# Reading a minibinder's interface with peptide deformylase

The starting design is a 63-residue helical minibinder that rests its second and third helices, and the loop between them, on peptide deformylase from the Patescibacteria group.

Target: MIYKILTHPNKELRKKSQKVLVAEICTPEKQKFLINMSKTMITKDGIGLAAPQIGVLKRIITIAYKDKVLVLINPILTKKSWLKEVEEEGCLSVPGVYGLVKRHHKLFVTAYNEQGKKVEFEAKGLLARIIQHEVDHLDGVLFIDKVIKITQGVMPETQ

Starting design: MSIDERAARGLLTPEEQRRAFRAAERWYSNRSRITDPEERERVKEGRRYWLRKVLARVERAAQ

The two are predicted to dock like this:
């Protein structure tokens, strides 16, 4: 199943997402949702997706990276580097708009994976950028809130 | 079997997959800096192959 992507200025994108009960992760319903969320991300040509972008206010993100999809549930970001980088970002929820955003180069991630197991790892570069972008969605923050310079498209109206 | 067919079935070689992923990285983080039309098409093609490989893996995990 391919879900509909909600687009700015849909108010659901501005809501805070709730934590997932770890016991629910391995239920058949949640497993089907995680697979369909991953398929939705890739079919829409995205490399990151947050559940609020498909109307589900849960702290779940997916990332296409290297040879697989990373599923991160209840992600917590720590040890953010002082070093930051400015690179281009876009968002499935803000179609046709791309801009430069400043992000931490490196950070640590603690989360649960699609098997309900706790994972902890260091992310840097593009992976760190995608994770920060998707975690912002869980707090109702869009990349256009942080854009330094538009590189393609027109800055949409805020609020 | 064409590279398109291999990509759809998740059969890219490790080296093909690495090249395709590097193309995807350039596309998603620096697309506005890729101005040469031929280079732009190569990067977009590599991204497409990479996405198909990742999708095939997701679909196998669902079986």
């Amino acid at each position: 199943m391919i879900y509909k992507i909600l687009t700015h200025p849909n108010k659901e994108l501005r809501k805070k997402s709730q934590k997932v009960l770890v016991a629910e992760i391995c239920t058949p319903e949640k497993q089907k949702f995680l697979i369909n969320m991953s398929k939705t991300m890739i079919t829409k040509d995205g490399i990151g997706l947050a559940a609020p972008q498909i109307g589900v206010l849960k702290r779940i993100i997916t990332i296409a990276y290297k040879d697989k999809v990373l599923v991160l549930i209840n992600p917590i970001l720590t040890k953010k580097s002082w070093l930051k980088e400015v690179e281009e970002e876009g968002c499935l929820s803000v179609p046709g708009v791309y801009g430069l955003v400043k992000r931490h180069h490196k950070l640590f991630v603690t989360a649960y994976n699609e098997q309900g197991k706790k994972v902890e790892f260091e992310a840097k570069g593009l992976l760190a950028r995608i994770i920060q972008h998707e975690v912002d969605h869980l707090d109702g923050v869009l990349f256009i809130d942080k854009v330094i310079k538009i590189t393609q498209g027109v800055m949409p109206e805020t609020q | 079997m064409s590279i398109d067919e291999r990509a759809a079935r998740g059969l890219l070689t490790p080296e093909e997959q690495r090249r395709a992923f590097r193309a995807a990285e350039r596309w998603y983080s620096n697309r506005s800096r890729i101005t040469d039309p031929e280079e732009r098409e190569r990067v977009k093609e590599g991204r497409r192959y990479w996405l198909r490989k990742v999708l095939a893996r997701v679909e196998r995990a669902a079986q």

Binder helix 3 runs across the target's I35, K39 and I42 and its A64–V69 segment. Helix 2 reaches target D45, I47, Y65, K66 and L126, while the loop meets target E88 and Y98. Every structure and binding effect here, however believable, is computed rather than measured.

Each variant is made from the running best and compared with it. Substitutions always refer to the binder.

## The loop and its flanking helices

Problem: Binder E25 in helix 2 touches target L126, loop R31 hydrogen-bonds to E88 and Y98, and A62 in helix 3 touches I35. Would you expect E25K, R31N and A62L to loosen the hold?

Solution: Yes, the predicted hold is far looser, with no reliable placement on the target. Asparagine may be too short to replace arginine against Y98, but the substitutions are not separated.

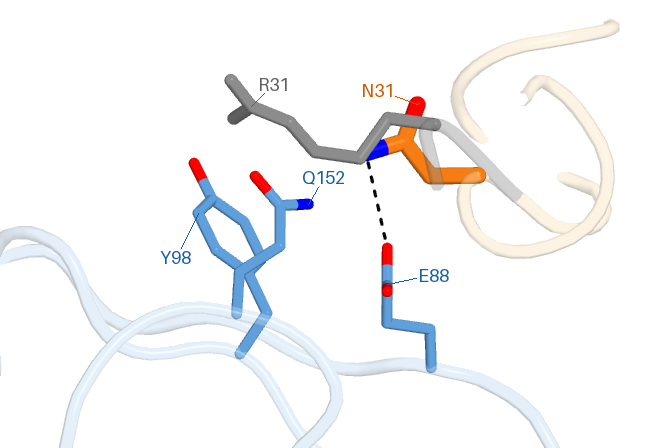
R31N near target E88, Y98 and Q152, with the old side chain gray, the new one orange and target residues blue. The close-ups each come from a single predicted structure, whose polar contacts are dashed; the description keeps to bonds found in a majority of the models.

Problem: Binder E25 lies against target L126, and loop N30 grazes E87 and E88. Are E25K and N30Q worth making?

Solution: Probably, yes. A gain in binding is predicted, and this becomes the running best. K25 and Q30 keep the old contacts, while binder R33 gains a salt bridge to target E87. A more positive binder may suit this acidic stretch.

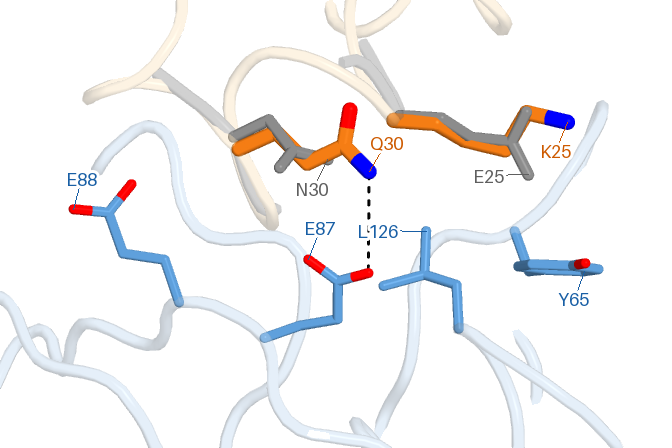
E25K and N30Q with target Y65, E87, E88 and L126.

Problem: In the loop, binder R31 now bonds to target E88, Y98 and Q152, and S32 to E88. What are R31M and S32D likely to do to binding?

Solution: Likely diminish it greatly, as no dependable pose emerges. Methionine lacks arginine's hydrogen-bond donors, and aspartate may repel E88.

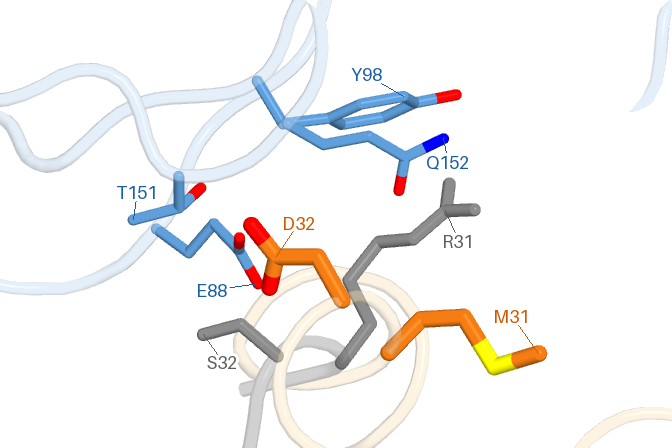
S32D and R31M overlaid on the earlier pose, with target E88, Y98, T151 and Q152.

Problem: Binder F21 in helix 2 rests on target Y65 and K66, and A62 on I35. Would you expect F21N and A62L to loosen the hold?

Solution: Yes, sharply, in a prediction that leaves the pose uncertain. Both variants containing A62L fare this way, so leucine may crowd I35, though the lost ring could also matter.

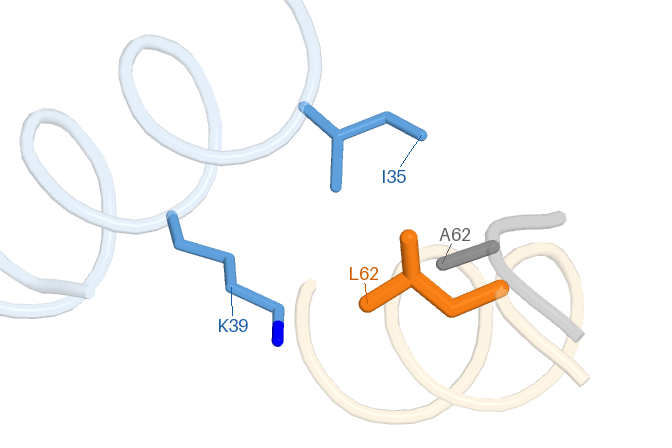
A62L with target I35 and K39.

## Around target D45, K66 and D67

Problem: Binder Y28 in helix 2 bonds to target D45's backbone and touches I47. R57 in helix 3 salt-bridges D67 and touches K68. Are Y28N and R57F worth making?

Solution: Probably not; binding is predicted to fall. N28 still meets I47 and F57 meets K68, but their polar links vanish. Binder R47 picks up a bond to D45's backbone, apparently too little compensation.

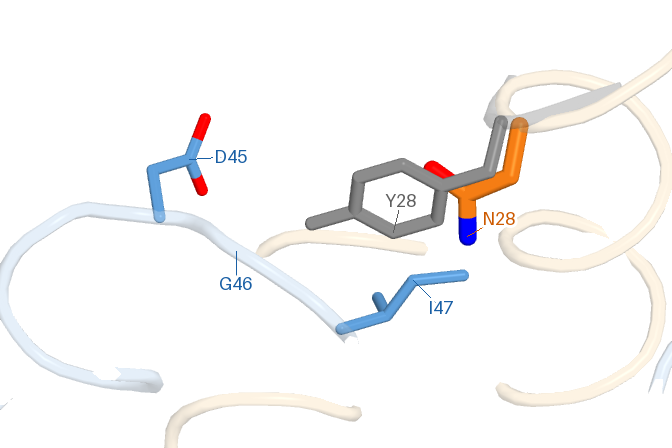
Y28N with target D45, G46 and I47.

Problem: Binder Q17 in helix 2 bonds to target K66's backbone, and L55 in helix 3 covers K39 and I42. What are Q17E and L55D likely to do to binding?

Solution: Likely weaken it severely; the model finds no convincing arrangement. Glutamate gives up glutamine's hydrogen-bond donor, and aspartate would press a charge against hydrophobic I42.

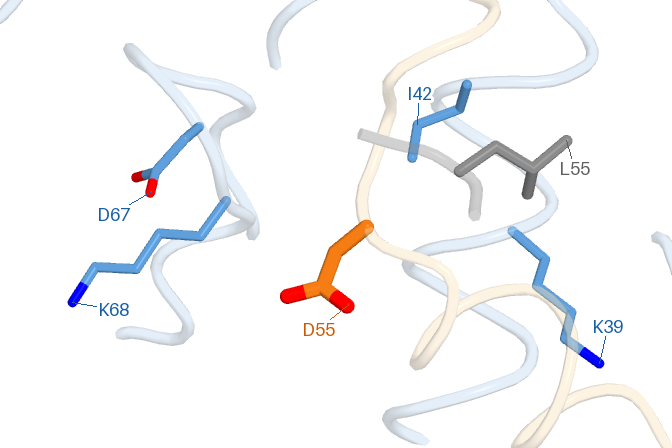
L55D overlaid on the earlier pose, with target K39, I42, D67 and K68.

Problem: Binder F21 touches target Y65 and K66, and R31 holds E88, Y98 and Q152. W50 in helix 3 covers I47, A64 and Y65 and bonds to K66's backbone. Would you expect F21Y, R31M and W50L to loosen the hold?

Solution: Yes, the predicted loss is large and the placement unreliable. Removing both the arginine and the broad tryptophan ring could explain it, leaving F21Y's effect unknown.

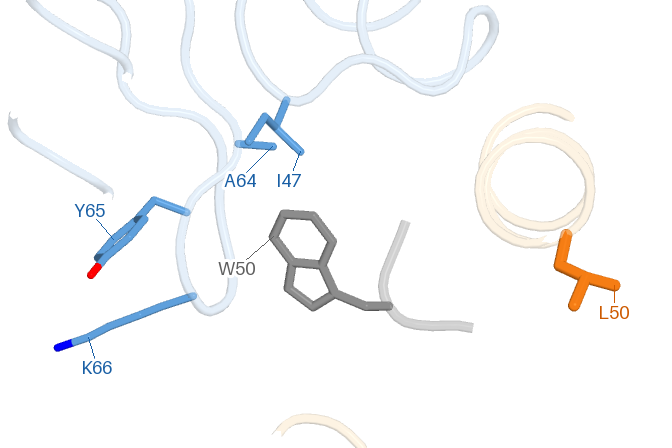
W50L overlaid on the earlier pose, with target I47, A64, Y65 and K66.

Problem: Binder S29 in helix 2 pairs backbone to backbone with target E88. W50 spans I47, A64 and Y65 and bonds to K66. Are S29T and W50F worth making?

Solution: Probably, yes. Predicted binding improves, and both carry forward. T29 keeps the pairing, and F50 lies against A64, Y65 and K66 without the hydrogen bond. Binder Q17 also reaches D67, and F21 reaches L126. An aromatic ring seems sufficient here, though neither substitution earns sole credit.

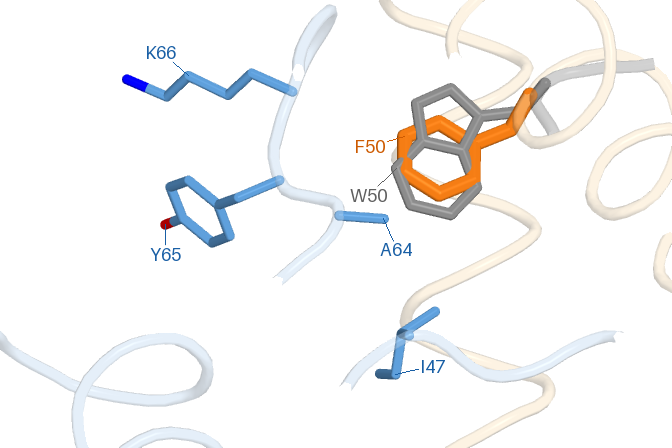
W50F with target I47, A64, Y65 and K66.

Problem: In helix 3, binder F50 covers target A64, Y65 and K66, and V54 sits against I42, D67 and K68. What are F50L and V54I likely to do to binding?

Solution: Likely diminish it greatly. L50 reaches only K66, and although I54 keeps valine's partners, binder L51 leaves I42. Leucine probably underfills the ring's site.

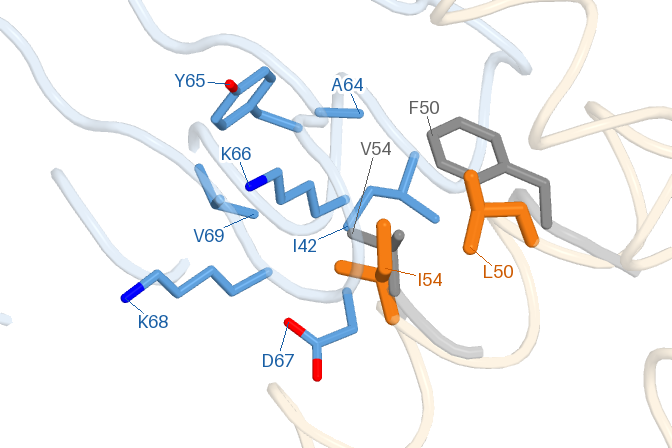
V54I and F50L with target I42 and A64–V69.

## Across the binding face

Problem: Binder Y28 contacts target D45 and I47, while loop R33 and helix 3's R57 salt-bridge E87 and D67. Would you expect Y28W, R33P and R57N to loosen the hold?

Solution: Yes, drastically; the computed complex has no trustworthy pose. The charge pairs and tyrosine's hydroxyl go together, and proline may distort the loop.

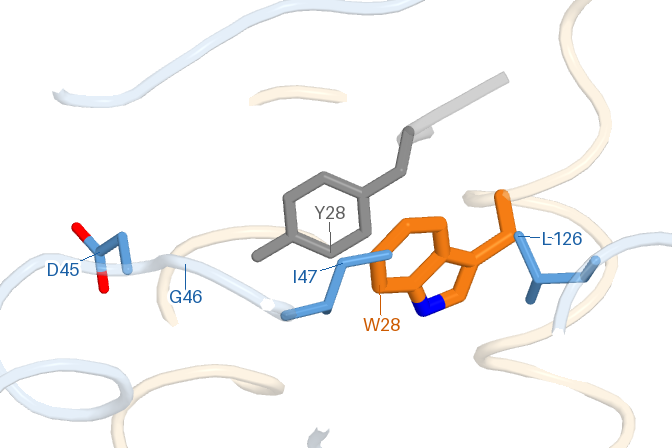
Y28W overlaid on the earlier pose, with target D45, G46, I47 and L126.

Problem: Binder R31 bonds to target E88 and Y98, and L55 rests on K39 and I42. Are R31N and L55R worth making?

Solution: Probably not; predicted binding collapses, with no clear docking position. R31N again shortens the loop's reach, and R55 may be repelled by K39. Neither charge has fared well at 55, though always alongside another substitution.

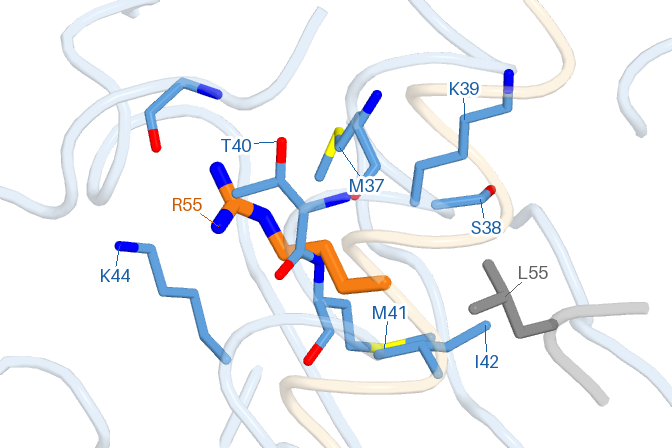
L55R overlaid on the earlier pose, with target residues including K39, I42 and K44.

Problem: Binder R9 in helix 1 has no lasting target contact. In helix 3, R47 grazes target D45, and V54 meets I42, D67 and K68. What are R9L, R47Y and V54I likely to do to binding?

Solution: Likely reduce it substantially. L9 stays uninvolved, Y47 bonds to the backbones of D45 and I47, and I54 adds A64. However, binder Y28 loses its D45 bond and L51 leaves I42. The bulkier residues may displace more useful contacts.

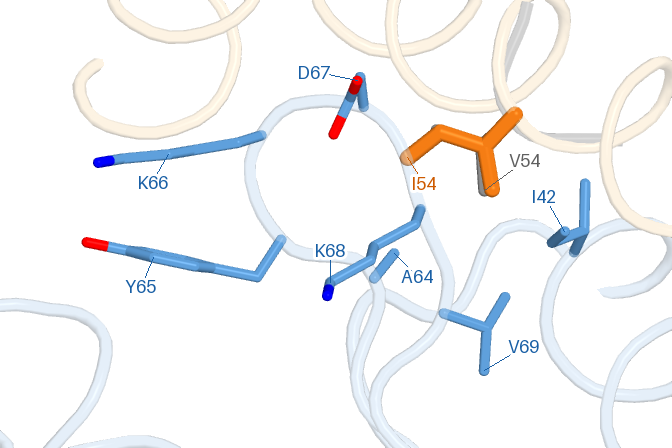
V54I with target I42 and A64–V69.

Problem: Binder S32 bonds to target E88, V54 touches I42, D67 and K68, and R57 pairs with D67. Would you expect S32G, V54I and R57A to loosen the hold?

Solution: Yes, it is predicted to loosen. G32 retains only its backbone bond, A57 loses touch with the target, and I54 keeps the same partners. The missing hydroxyl and charge are plausible causes.

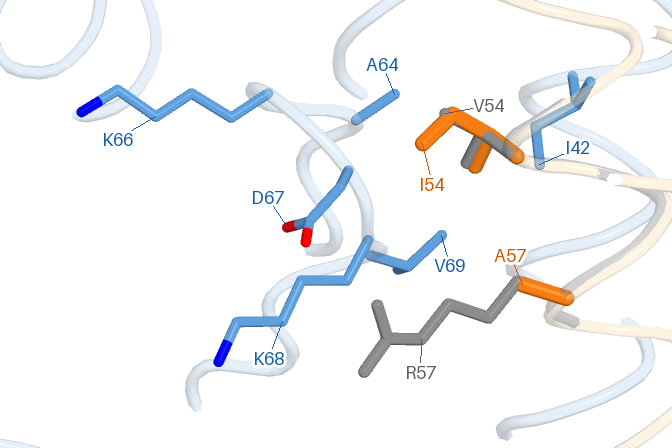
V54I and R57A with target I42, A64 and K66–V69.

Problem: Binder Q30 brushes target E87 and E88, R31 bonds to E88 and Y98, and R57 salt-bridges D67. Are Q30Y, R31H and R57H worth making?

Solution: Probably not; a steep fall in binding is predicted. Y30 only skims E88, H31 trades the Y98 hydrogen bond for one to Q152, and H57 loses the salt bridge. Binder T29 also unpairs from E88. Shorter, mostly neutral histidine seems a poor stand-in for arginine.

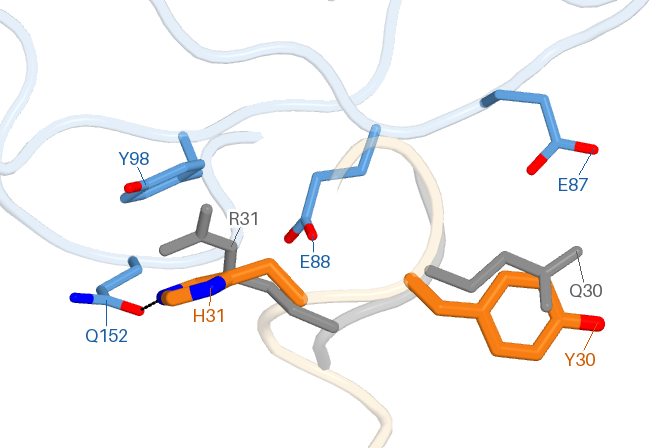
R31H and Q30Y with target E87, E88, Y98 and Q152.

## Helix 3 and its neighbours

Problem: Along helix 3, binder R47 and K53 only brush target D45 and D67, respectively, while F50 covers A64, Y65 and K66. What are R47T, F50W and K53H likely to do to binding?

Solution: Likely enhance it, making this the running best. T47 has no steady partner, but W50 regains I47 and the bond to K66, and H53 settles against D67. Binder R57 adds a bond to D67's backbone, and E59 reaches K39. A closer fit around K66 and D67 may explain the gain.

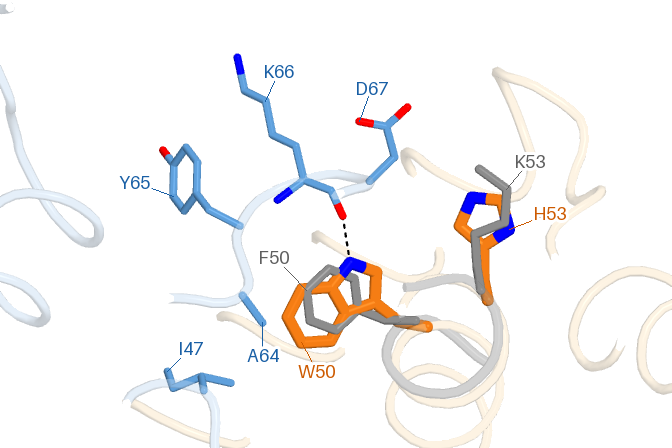
F50W and K53H with target I47 and A64–D67.

Problem: Binder S32 bonds to target E88. In helix 3, V54 contacts I42, D67 and K68, and V58 contacts V69. Would you expect S32P, V54I and V58A to loosen the hold?

Solution: Yes, the modelled hold is much weaker. I54 keeps its partners, but A58 scarcely reaches V69. P32 touches E88 and T151 without hydrogen bonding, and binder T29 and R31 lose their backbone bonds to E88. Proline, lacking a backbone NH, probably disrupts this network.

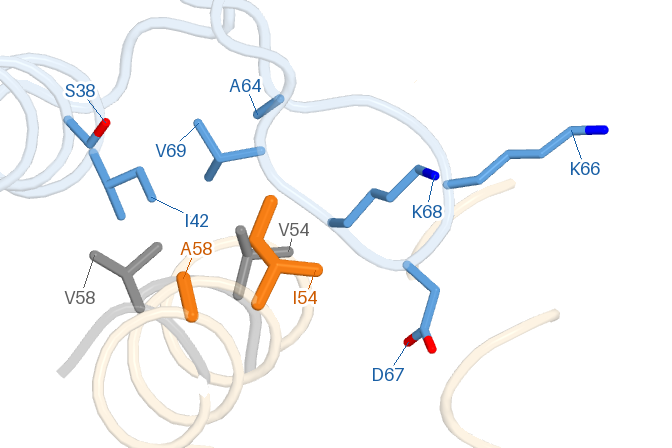
V54I and V58A with target S38, I42, A64 and K66–V69.

Problem: Binder F21 rests on target Y65 and K66, Y28 contacts D45 and I47, and R57 grips D67. Are F21E, Y28H and R57L worth making?

Solution: Probably not; predicted binding drops a long way. H28 preserves tyrosine's contacts, E21 bonds to K66's backbone but leaves Y65, and L57 merely touches D67. Losing the salt bridge while adding negative charge may be responsible.

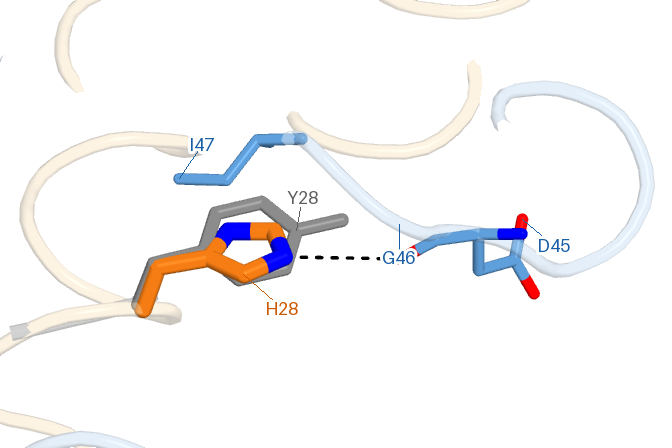
Y28H with target D45, G46 and I47.

Problem: Binder T29 pairs with target E88's backbone, and H53 lies on D67. What are T29S and H53K likely to do to binding?

Solution: Likely diminish it. S29 keeps the pairing, but K53 drifts from the target and binder Q17 also leaves D67. The contacts point toward position 53, although both positions revert together.

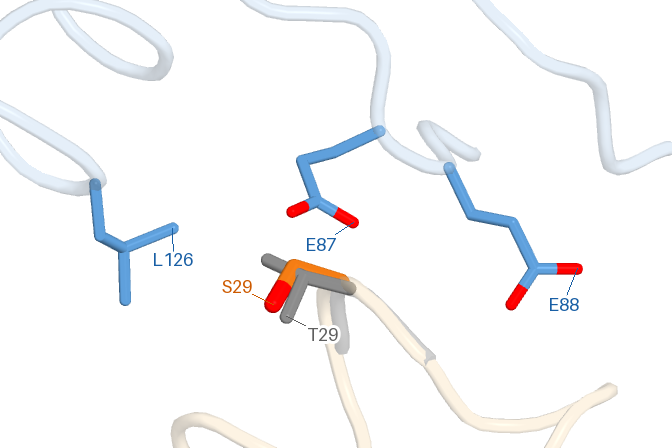
T29S with target E87, E88 and L126.

Problem: Binder F21 touches target Y65 and K66, and R33 salt-bridges E87. Would you expect F21Q and R33F to loosen the hold?

Solution: No, the predicted hold is about the same, and the running best stays. Q21 bonds to K66's backbone as binder Q17 lets go, and F33 exchanges the salt bridge for packing on target L100 and T151. Gains and losses may cancel.

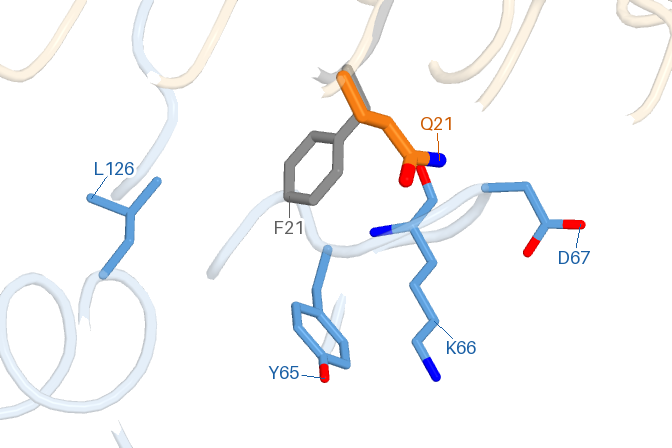
F21Q with target Y65, K66, D67 and L126.

## What the target wants

The best design overall carries E25K, S29T, N30Q, R47T and K53H, with W50 restored. It is predicted to bind far better than the start, through a confidently modelled interface.

Final design: MSIDERAARGLLTPEEQRRAFRAAKRWYTQRSRITDPEERERVKEGTRYWLRHVLARVERAAQ

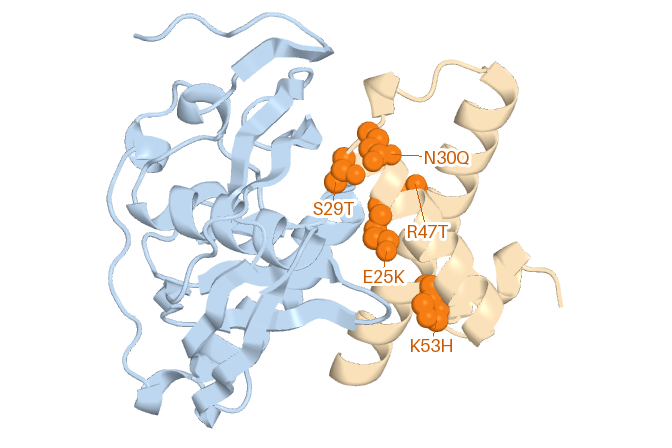
The final complex, with the target pale blue, the binder pale orange and side chains that differ from the start as orange spheres.

Because substitutions come in groups, individual preferences remain inferences. On binder helix 3, the predictions favor an aromatic ring at 50 against target A64–K66, leucines at 51 and 55 over I42, and compact residues at 54, 58 and 62. Histidine at 53 and arginine at 57 suit target D67.

On binder helix 2 and the loop, they favor lysine at 25 beside target L126, tyrosine at 28 for D45 and I47, and an intact hydrogen-bond network from T29, R31 and S32 to E88 and Y98. Positions 21 and 33 show some latitude, tolerating glutamine and phenylalanine together.

The predictions argue against replacing binder R31 or R57, leucine at 50 or 62, isoleucine at 54, a charge at 55, and proline in the loop.